Client: The target is phosphoribosylglycinamide formyltransferase from Bacillota.

Target sequence: MSPSAAKSPLSPPAPPTSPADSTSPASPATPTRLAIFASGSGTNFVNLVAATRDGRLFGCEVVVLFSDQPTARCLERAAELGIPAFTLERAGYPNRRTFETAIISRLSSYAPDLIALAGYMRILGSTLLTAYPGRIVNIHPALLPAFPGAHAIQDAYLARVPETGVTVHFVDAGIDSGPIILQQSLAVDPDWTLEELTANVHAVEYQLYPAALSKVINGESL

Starting binder: MSELERLRENVKRDPSERNSFTLARYLKRNGMTEELERLIAAYLERYPEESFSDPDEILAAFS

Predicted starting complex, target first:
């Protein structure tokens, strides 16, 4: 007879205690609470968590990861990093409104101040946008308005552009639109493969996303 | 290739939600209502779960 293996329910991790400020101005008493949405590997998610821990993004903590893909690698990475996570599948809901209502319901216990989209592949509807007005940020691997859509890196590659880049922007009512927070260009080597272009765009993302979020959270410190 | 031709090609290759909405936004901003209506109809045929959505919410998401 196998004993019942009672796996303790996951306790919410204690909020990470910020290290004592060694060289920075005094931090706010309460860090900005960041929720991250991702659909896949979560490389920007991992980078943002690291940035909150290594000083690139102070005054901020990642309080939750949401994924719409229950098999996404980002969920495993959240567990490895000690970040609470949840998943909800779009197919379990009759429409975008009810799906987003469920997301908002689950988010409420984490009380996020900002949502960062980090490889989140679903379009945001009005339910999420009105619940977090002016508080949703996205990163897009192009110099918007150029190359909107899901294939921005490949489209830039096939167009043989001499320059591409990364845009971080607020999300309002549109797709790949909303006020730009920061934008960074990348000169394209014409001998790069698509894989090399992609790696170089990702390297820009890893610098730009923490910087853009710091601008939103901490003001003009950029 | 023009931006419109590229957006059309992206939907042909990958009729995902994001590519469909990206083209729809372009069409709406440029007053191309007949093509926009055909795109919305094809989108709803591909994603029938969206047929129960409020039509105004779908159209607003194409803004």
């Amino acid at each position: 007879m196998s004993p019942s293996a009672a796996k303790s329910p996951l306790s919410p991790p204690a909020p990470p205690t910020s290290p004592a400020d060694s060289t920075s101005p005094a931090s706010p008493a309460t860090p900005t609470r960041l929720a991250i949405f991702a659909s896949g590997s979560g490389t920007n998610f991992v980078n943002l968590v690291a940035a909150t821990r290594d000083g690139r993004l102070f005054g901020c903590e990642v309080v939750v990861l949401f994924s719409d893909q229950p098999t996404a690698r980002c969920l495993e990475r959240a567990a490895e990093l000690g970040i609470p996570a949840f998943t909800l599948e779009r197919a379990g809901y009759p429409n975008r409104r009810t799906f987003e209502t469920a997301i908002i319901s689950r988010l409420s216990s984490y009380a996020p101040d900002l949502i960062a989209l980090a490889g989140y592949m679903r379009i945001l509807g009005s339910t999420l946008l009105t619940a977090y007005p002016g508080r949703i940020v996205n990163i897009h691997p192009a110099l918007l308005p150029a190359f909107p859509g899901a294939h921005a890196i490949q489209d830039a590659y096939l167009a043989r552009v001499p320059e591409t880049g990364v845009t971080v922007h607020f999300v309002d009512a549109g797709i790949d639109s909303g006020p730009i927070i920061l934008q960074q260009s990348l000169a394209v080597d014409p001998d790069w493969t698509l894989e090399e272009l992609t790696a170089n765009v990702h390297a820009v993302e890893y610098q730009l996303y923490p910087a853009a979020l710091s601008k939103v959270i901490n003001g003009e410190s950029l | 290739m023009s931006e419109l031709e590229r957006l059309r090609e992206n939907v042909k290759r990958d009729p995902s939600e994001r590519n469909s909405f990206t083209l729809a936004r372009y069409l709406k901003r440029n007053g191309m209502t007949e093509e926009l209506e055909r795109l919305i109809a094809a989108y709803l045929e591909r994603y029938p779960e969206e047929s129960f959505s409020d039509p105004d919410e779908i159209l607003a998401a194409f803004s």

Consultant: All the structures and outcomes here are computed predictions about the interface, not measurements.

Client: What does A42R do? The binder's A42, in helix 3, has no steady contact with the target.

Consultant: Predicted binding is about the same. The arginine finds no lasting partner either, probably because it sits too far away. The starting binder remains the working design.

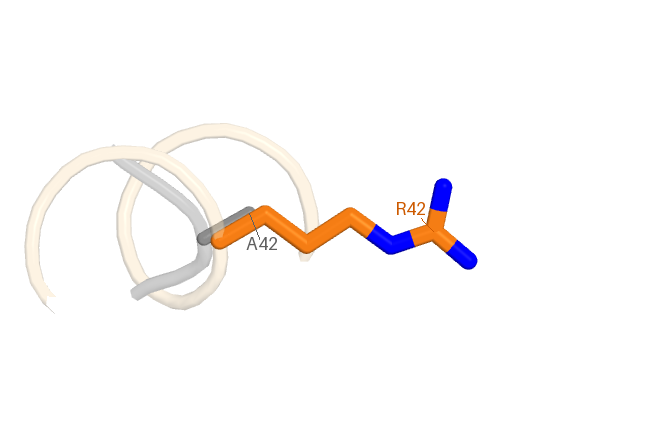
A42R, with no target residue near enough to draw; close-ups show old side chains in gray, new ones in orange and target residues in blue. Only one of the repeated predictions is pictured each time, with dashes for its possible hydrogen bonds; a bond that most other predictions lack is treated as absent in the text.

Client: And E57S, in helix 4? The glutamate rests against the target's R97.

Consultant: The swap makes little difference to predicted binding and is dropped. Serine only grazes the target's R96. The binder shifts, its D56 gaining a hydrogen bond to the target's S126 while its R25 loses one to S177, so the changes may offset each other.

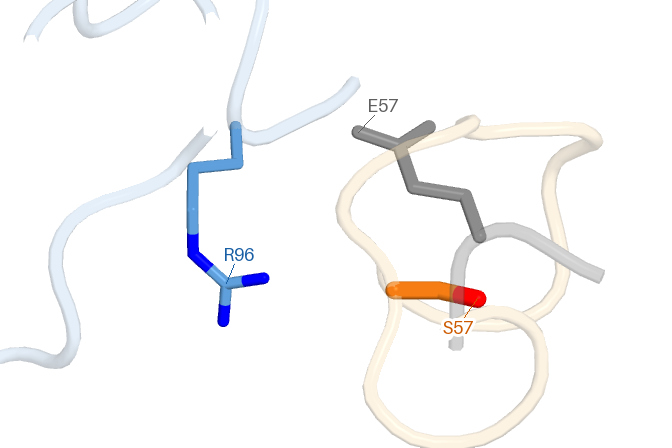
E57S near the target's R96, with the old binder overlaid on the new pose.

Client: What about F21Y/E57W? F21, in helix 2, lies against the target's I123 and I175, and E57 against R97.

Consultant: Again, predicted binding holds level. Tyrosine keeps I123 and hydrogen-bonds to the target's A173 backbone but leaves I175, while tryptophan makes no steady contact. The binder's D14, E17 and R18 also give up contacts, perhaps cancelling any gain. Neither swap stays.

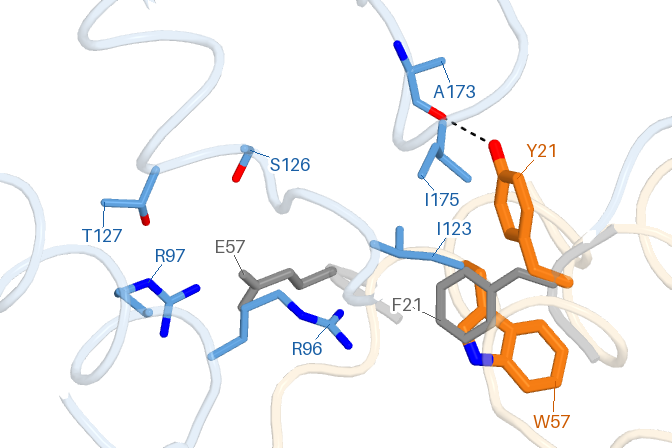
F21Y/E57W with the target's R96, R97, I123, S126, T127, A173 and I175.

Client: How does N19E fare? This helix 2 asparagine hydrogen-bonds to the target's H151 and the backbone of A150.

Consultant: Predicted binding is stronger, and this becomes the working design. Glutamate settles against the target's G149, A150 and H151, hydrogen-bonding to the backbone of the last two. Its longer reach and negative charge probably suit the backbone NH groups of that loop.

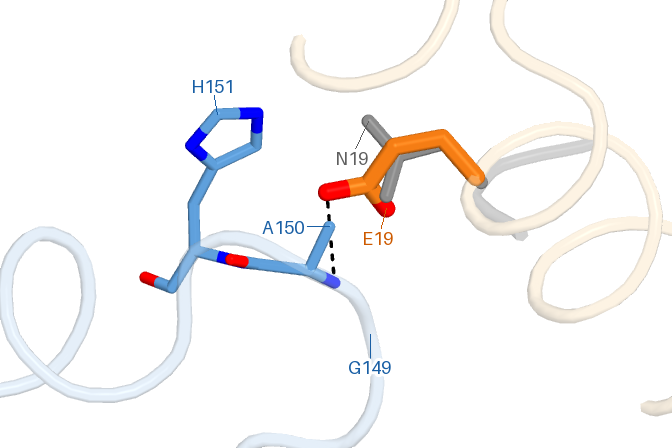
N19E beside the target's G149, A150 and H151.

Client: What happens with R25E/F52W? R25, in helix 2, touches the target's S177, while F52, in helix 4, has no steady partner.

Consultant: There is no clear change in predicted binding, so both are set aside. Glutamate lies along the target's G174 and I175, hydrogen-bonding to the I175 backbone. Tryptophan reaches P94, and the binder's F21 picks up I175. A positive charge at 25 may be dispensable, though the second swap could hide a cost.

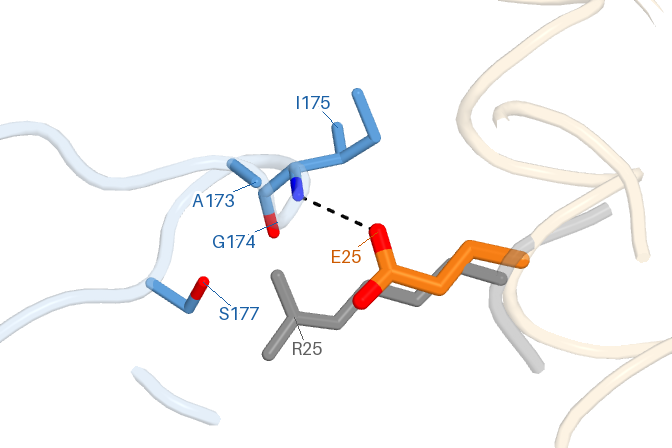
R25E with the target's A173, G174, I175 and S177.

Client: And D14N? This loop aspartate sits against the target's H151 and hydrogen-bonds to it.

Consultant: Predicted binding is much weaker, and the swap is discarded. No reliable placement of the binder emerges, so new contacts cannot be described. Asparagine is nearly the same size as aspartate, which suggests that the charge matters, either for holding the histidine or for shaping the binder's loop.

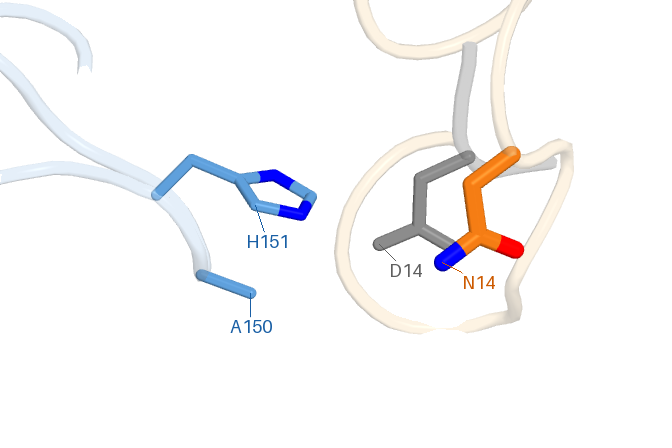
D14N near the target's A150 and H151.

Client: What of I58F, in helix 4? The isoleucine makes no steady target contact.

Consultant: This variant has weaker predicted binding and is not kept. Phenylalanine finds no steady partner either. The binder's F62 now meets the target's R96 and I123, and its R18 hydrogen-bonds to the G149 backbone. These added contacts do not explain the decline.

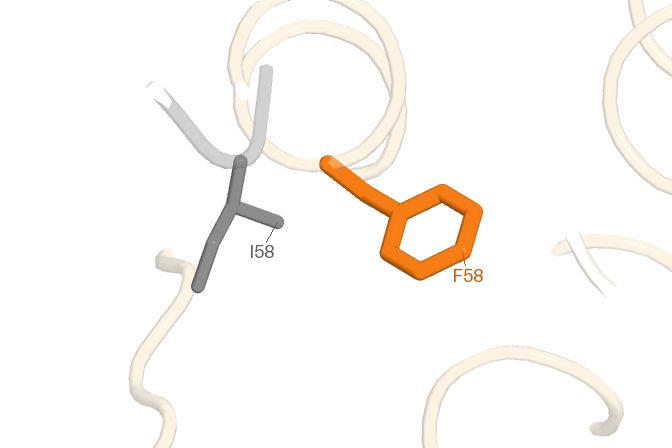
I58F, with no target residue close enough to show.

Client: How about P55A/A61M, both in helix 4? P55 has no lasting contact, and A61 just brushes the target's R96.

Consultant: Predicted binding becomes much stronger, and both swaps join N19E in the working design. Methionine rests on the target's A173 and G174, while A55 has no steady partner. The binder's D54 gains a salt bridge to R90 and contact with N95, and its R18 hydrogen-bonds to the Y120 backbone. Methionine may fill space that alanine cannot, and removing proline may reseat the helix, but their shares cannot be separated.

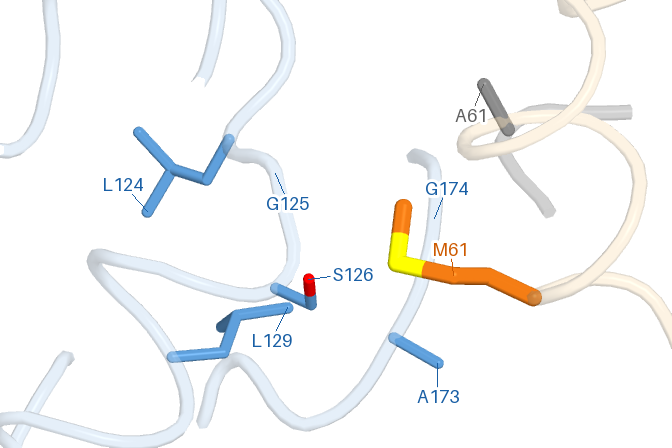
A61M with the target's L124, G125, S126, L129, A173 and G174, the old binder overlaid on the new pose.

Client: What does E19N/A55P do? E19 lies along the target's G149 to H151, bonding to the backbone, and A55 has no steady contact.

Consultant: The pair leaves predicted binding far weaker and is dropped. Asparagine manages only a hydrogen bond to H151, and proline has no steady partner. Despite new contacts elsewhere, the binder's D54 loses its links to the target's R90 and N95 and the R96 backbone. Both a looser hold on the loop and a disturbed helix 4 could contribute.

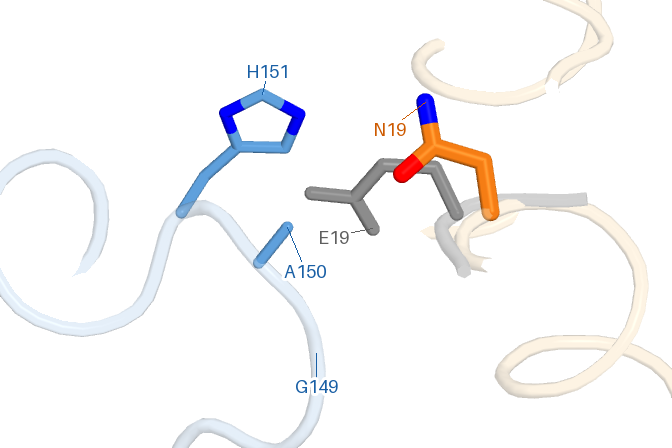
E19N against the target's G149, A150 and H151.

Client: And R6Y/E57Y? R6, in helix 1, leans on the target's F147 and D155, and E57 now hydrogen-bonds to S126.

Consultant: Much weaker binding is predicted, so neither is kept. Y6 retains both neighbors and hydrogen-bonds to D155, but Y57 has no steady contact. The binder shifts, its N10 losing D155 and its R18 losing Y120 and G149. Either swap could be responsible. Position 57 tolerated changes earlier, but it was not then bonded to S126.

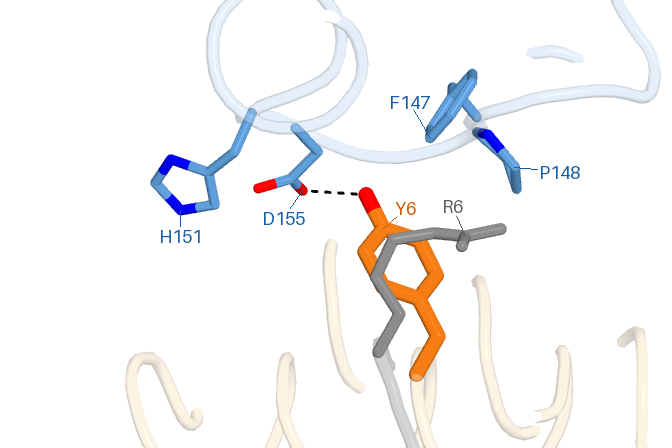
R6Y with the target's F147, P148, H151 and D155.

Client: What about E19L? The glutamate hydrogen-bonds to the backbone of the target's A150 and H151 and touches G149.

Consultant: Predicted binding turns sharply weaker, with no dependable pose, and E19 stays. Leucine's side chain cannot hydrogen-bond, so it would presumably cover the loop's polar backbone without satisfying it. That fits asparagine being workable here and glutamate being preferred.

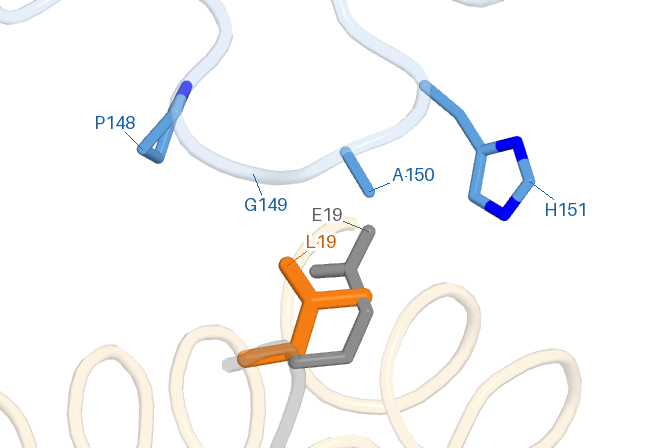
E19L near the target's P148, G149, A150 and H151.

Client: How does R6H/R18N turn out? R6 contacts the target's F147 and D155. R18, in helix 2, lies against G149 and A150, hydrogen-bonds to the Y120 backbone and forms a salt bridge with D176.

Consultant: With both swaps, predicted binding is far weaker, and the working design stands. Histidine keeps F147 and hydrogen-bonds to D155. Asparagine touches G149, A150 and I175 and bonds to the A150 backbone, but loses Y120 and D176. Losing arginine's reach and charge at 18 is a plausible cause, though R6H may share the blame.

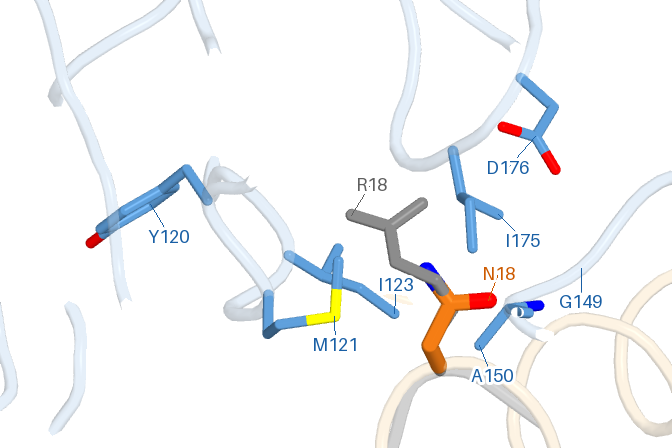
R18N among the target's Y120, M121, I123, G149, A150, I175 and D176.

Client: And T22W? This helix 2 threonine sits against the target's P148 and G149.

Consultant: The prediction is for much weaker binding, so threonine remains. The variant has no trustworthy pose. Tryptophan is probably too bulky for a spot where the helix runs close to the target's loop.

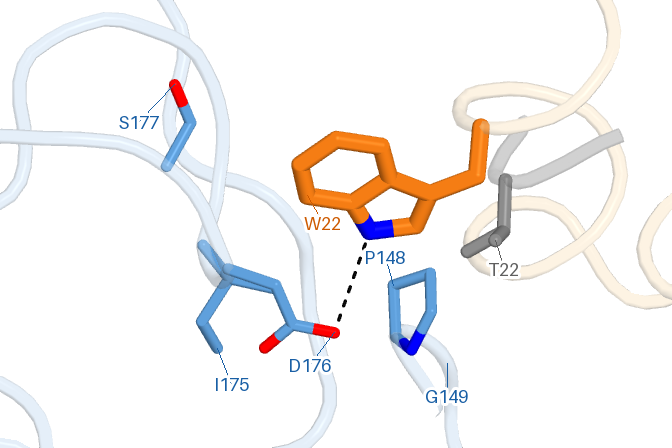
T22W with the target's P148, G149, I175, D176 and S177.

Client: What comes of E19N/F62H? E19 holds the target's G149 to H151 stretch, and F62, in helix 4, rests on G174 and I175.

Consultant: Predicted binding ends up far weaker, and both are dropped. Asparagine hydrogen-bonds to H151 and the A150 backbone but lacks glutamate's close fit. Histidine keeps G174 and I175 and bonds to the backbone of A173 and I175, while the binder's M61 moves from A173 to G125 and S126. The earlier comparison at 19 makes E19N a likely contributor, leaving the effect of F62H uncertain.

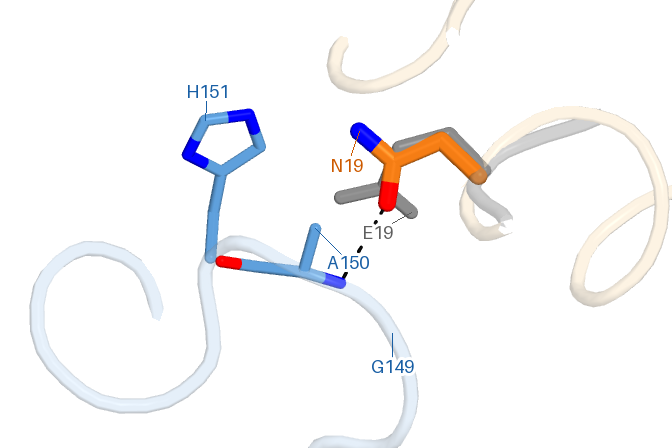
E19N alongside the target's G149, A150 and H151.

Client: What about R25I? In the working design, R25 hydrogen-bonds to the backbone of the target's I175.

Consultant: This swap makes predicted binding much weaker and is not adopted. Isoleucine touches I175 without the hydrogen bond, although the binder's F62 gains A173. Since glutamate kept that bond and was tolerated in an earlier pair, a long polar side chain may matter more here than a particular charge.

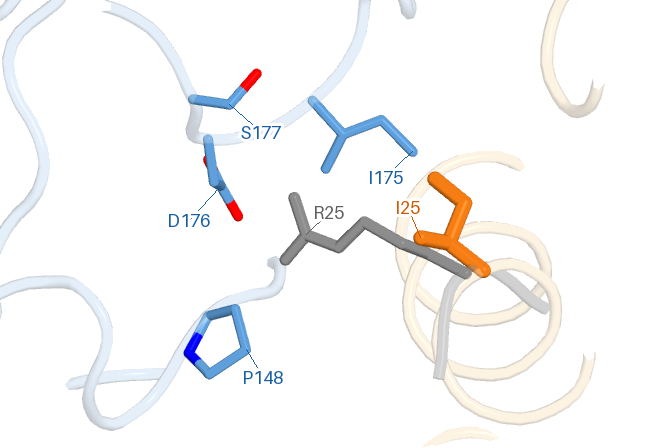
R25I beside the target's P148, I175, D176 and S177.

Client: Which design comes out best overall?

Consultant: The one carrying N19E/P55A/A61M. Its predicted binding is much stronger than the starting binder's, and its interface is modelled with confidence.

Final binder: MSELERLRENVKRDPSERESFTLARYLKRNGMTEELERLIAAYLERYPEESFSDADEILAMFS

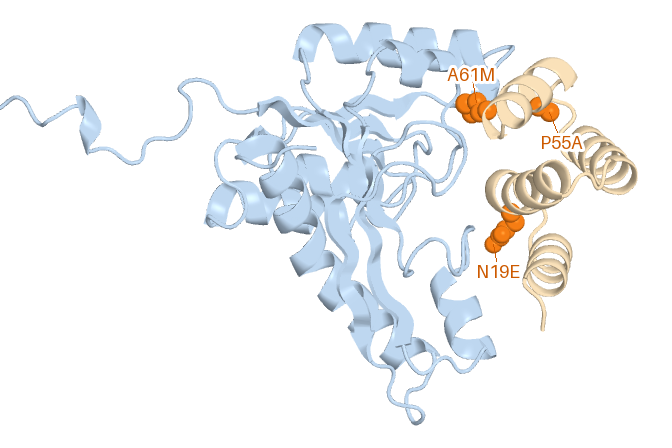
The whole final complex, with the target pale blue, the binder pale orange and side chains that differ from the start as orange spheres.

Client: So what does this target want from a binder?

Consultant: The predictions favor acidic side chains facing the target's G149 to H151 loop, namely the binder's D14 and E19, with a compact residue at 22 beside P148. They also favor a long polar residue at 25 for the I175 backbone, and probably arginine at 18 to reach D176.

In helix 4, they favor A55 together with M61, keeping isoleucine at 58. The binder's F21, I58, M61 and F62 offer nonpolar surface around the target's I123 and A173 to I175. Its E17, E50 and D54 pair with target arginines, and its R6, N10 and R13 gather around D155, though none of these charged or polar residues is swapped alone.

The predictions argue against removing the charge at 14 or 19, adding bulk at 22 or 58, and putting a nonpolar residue where 19 or 25 meets the target's backbone.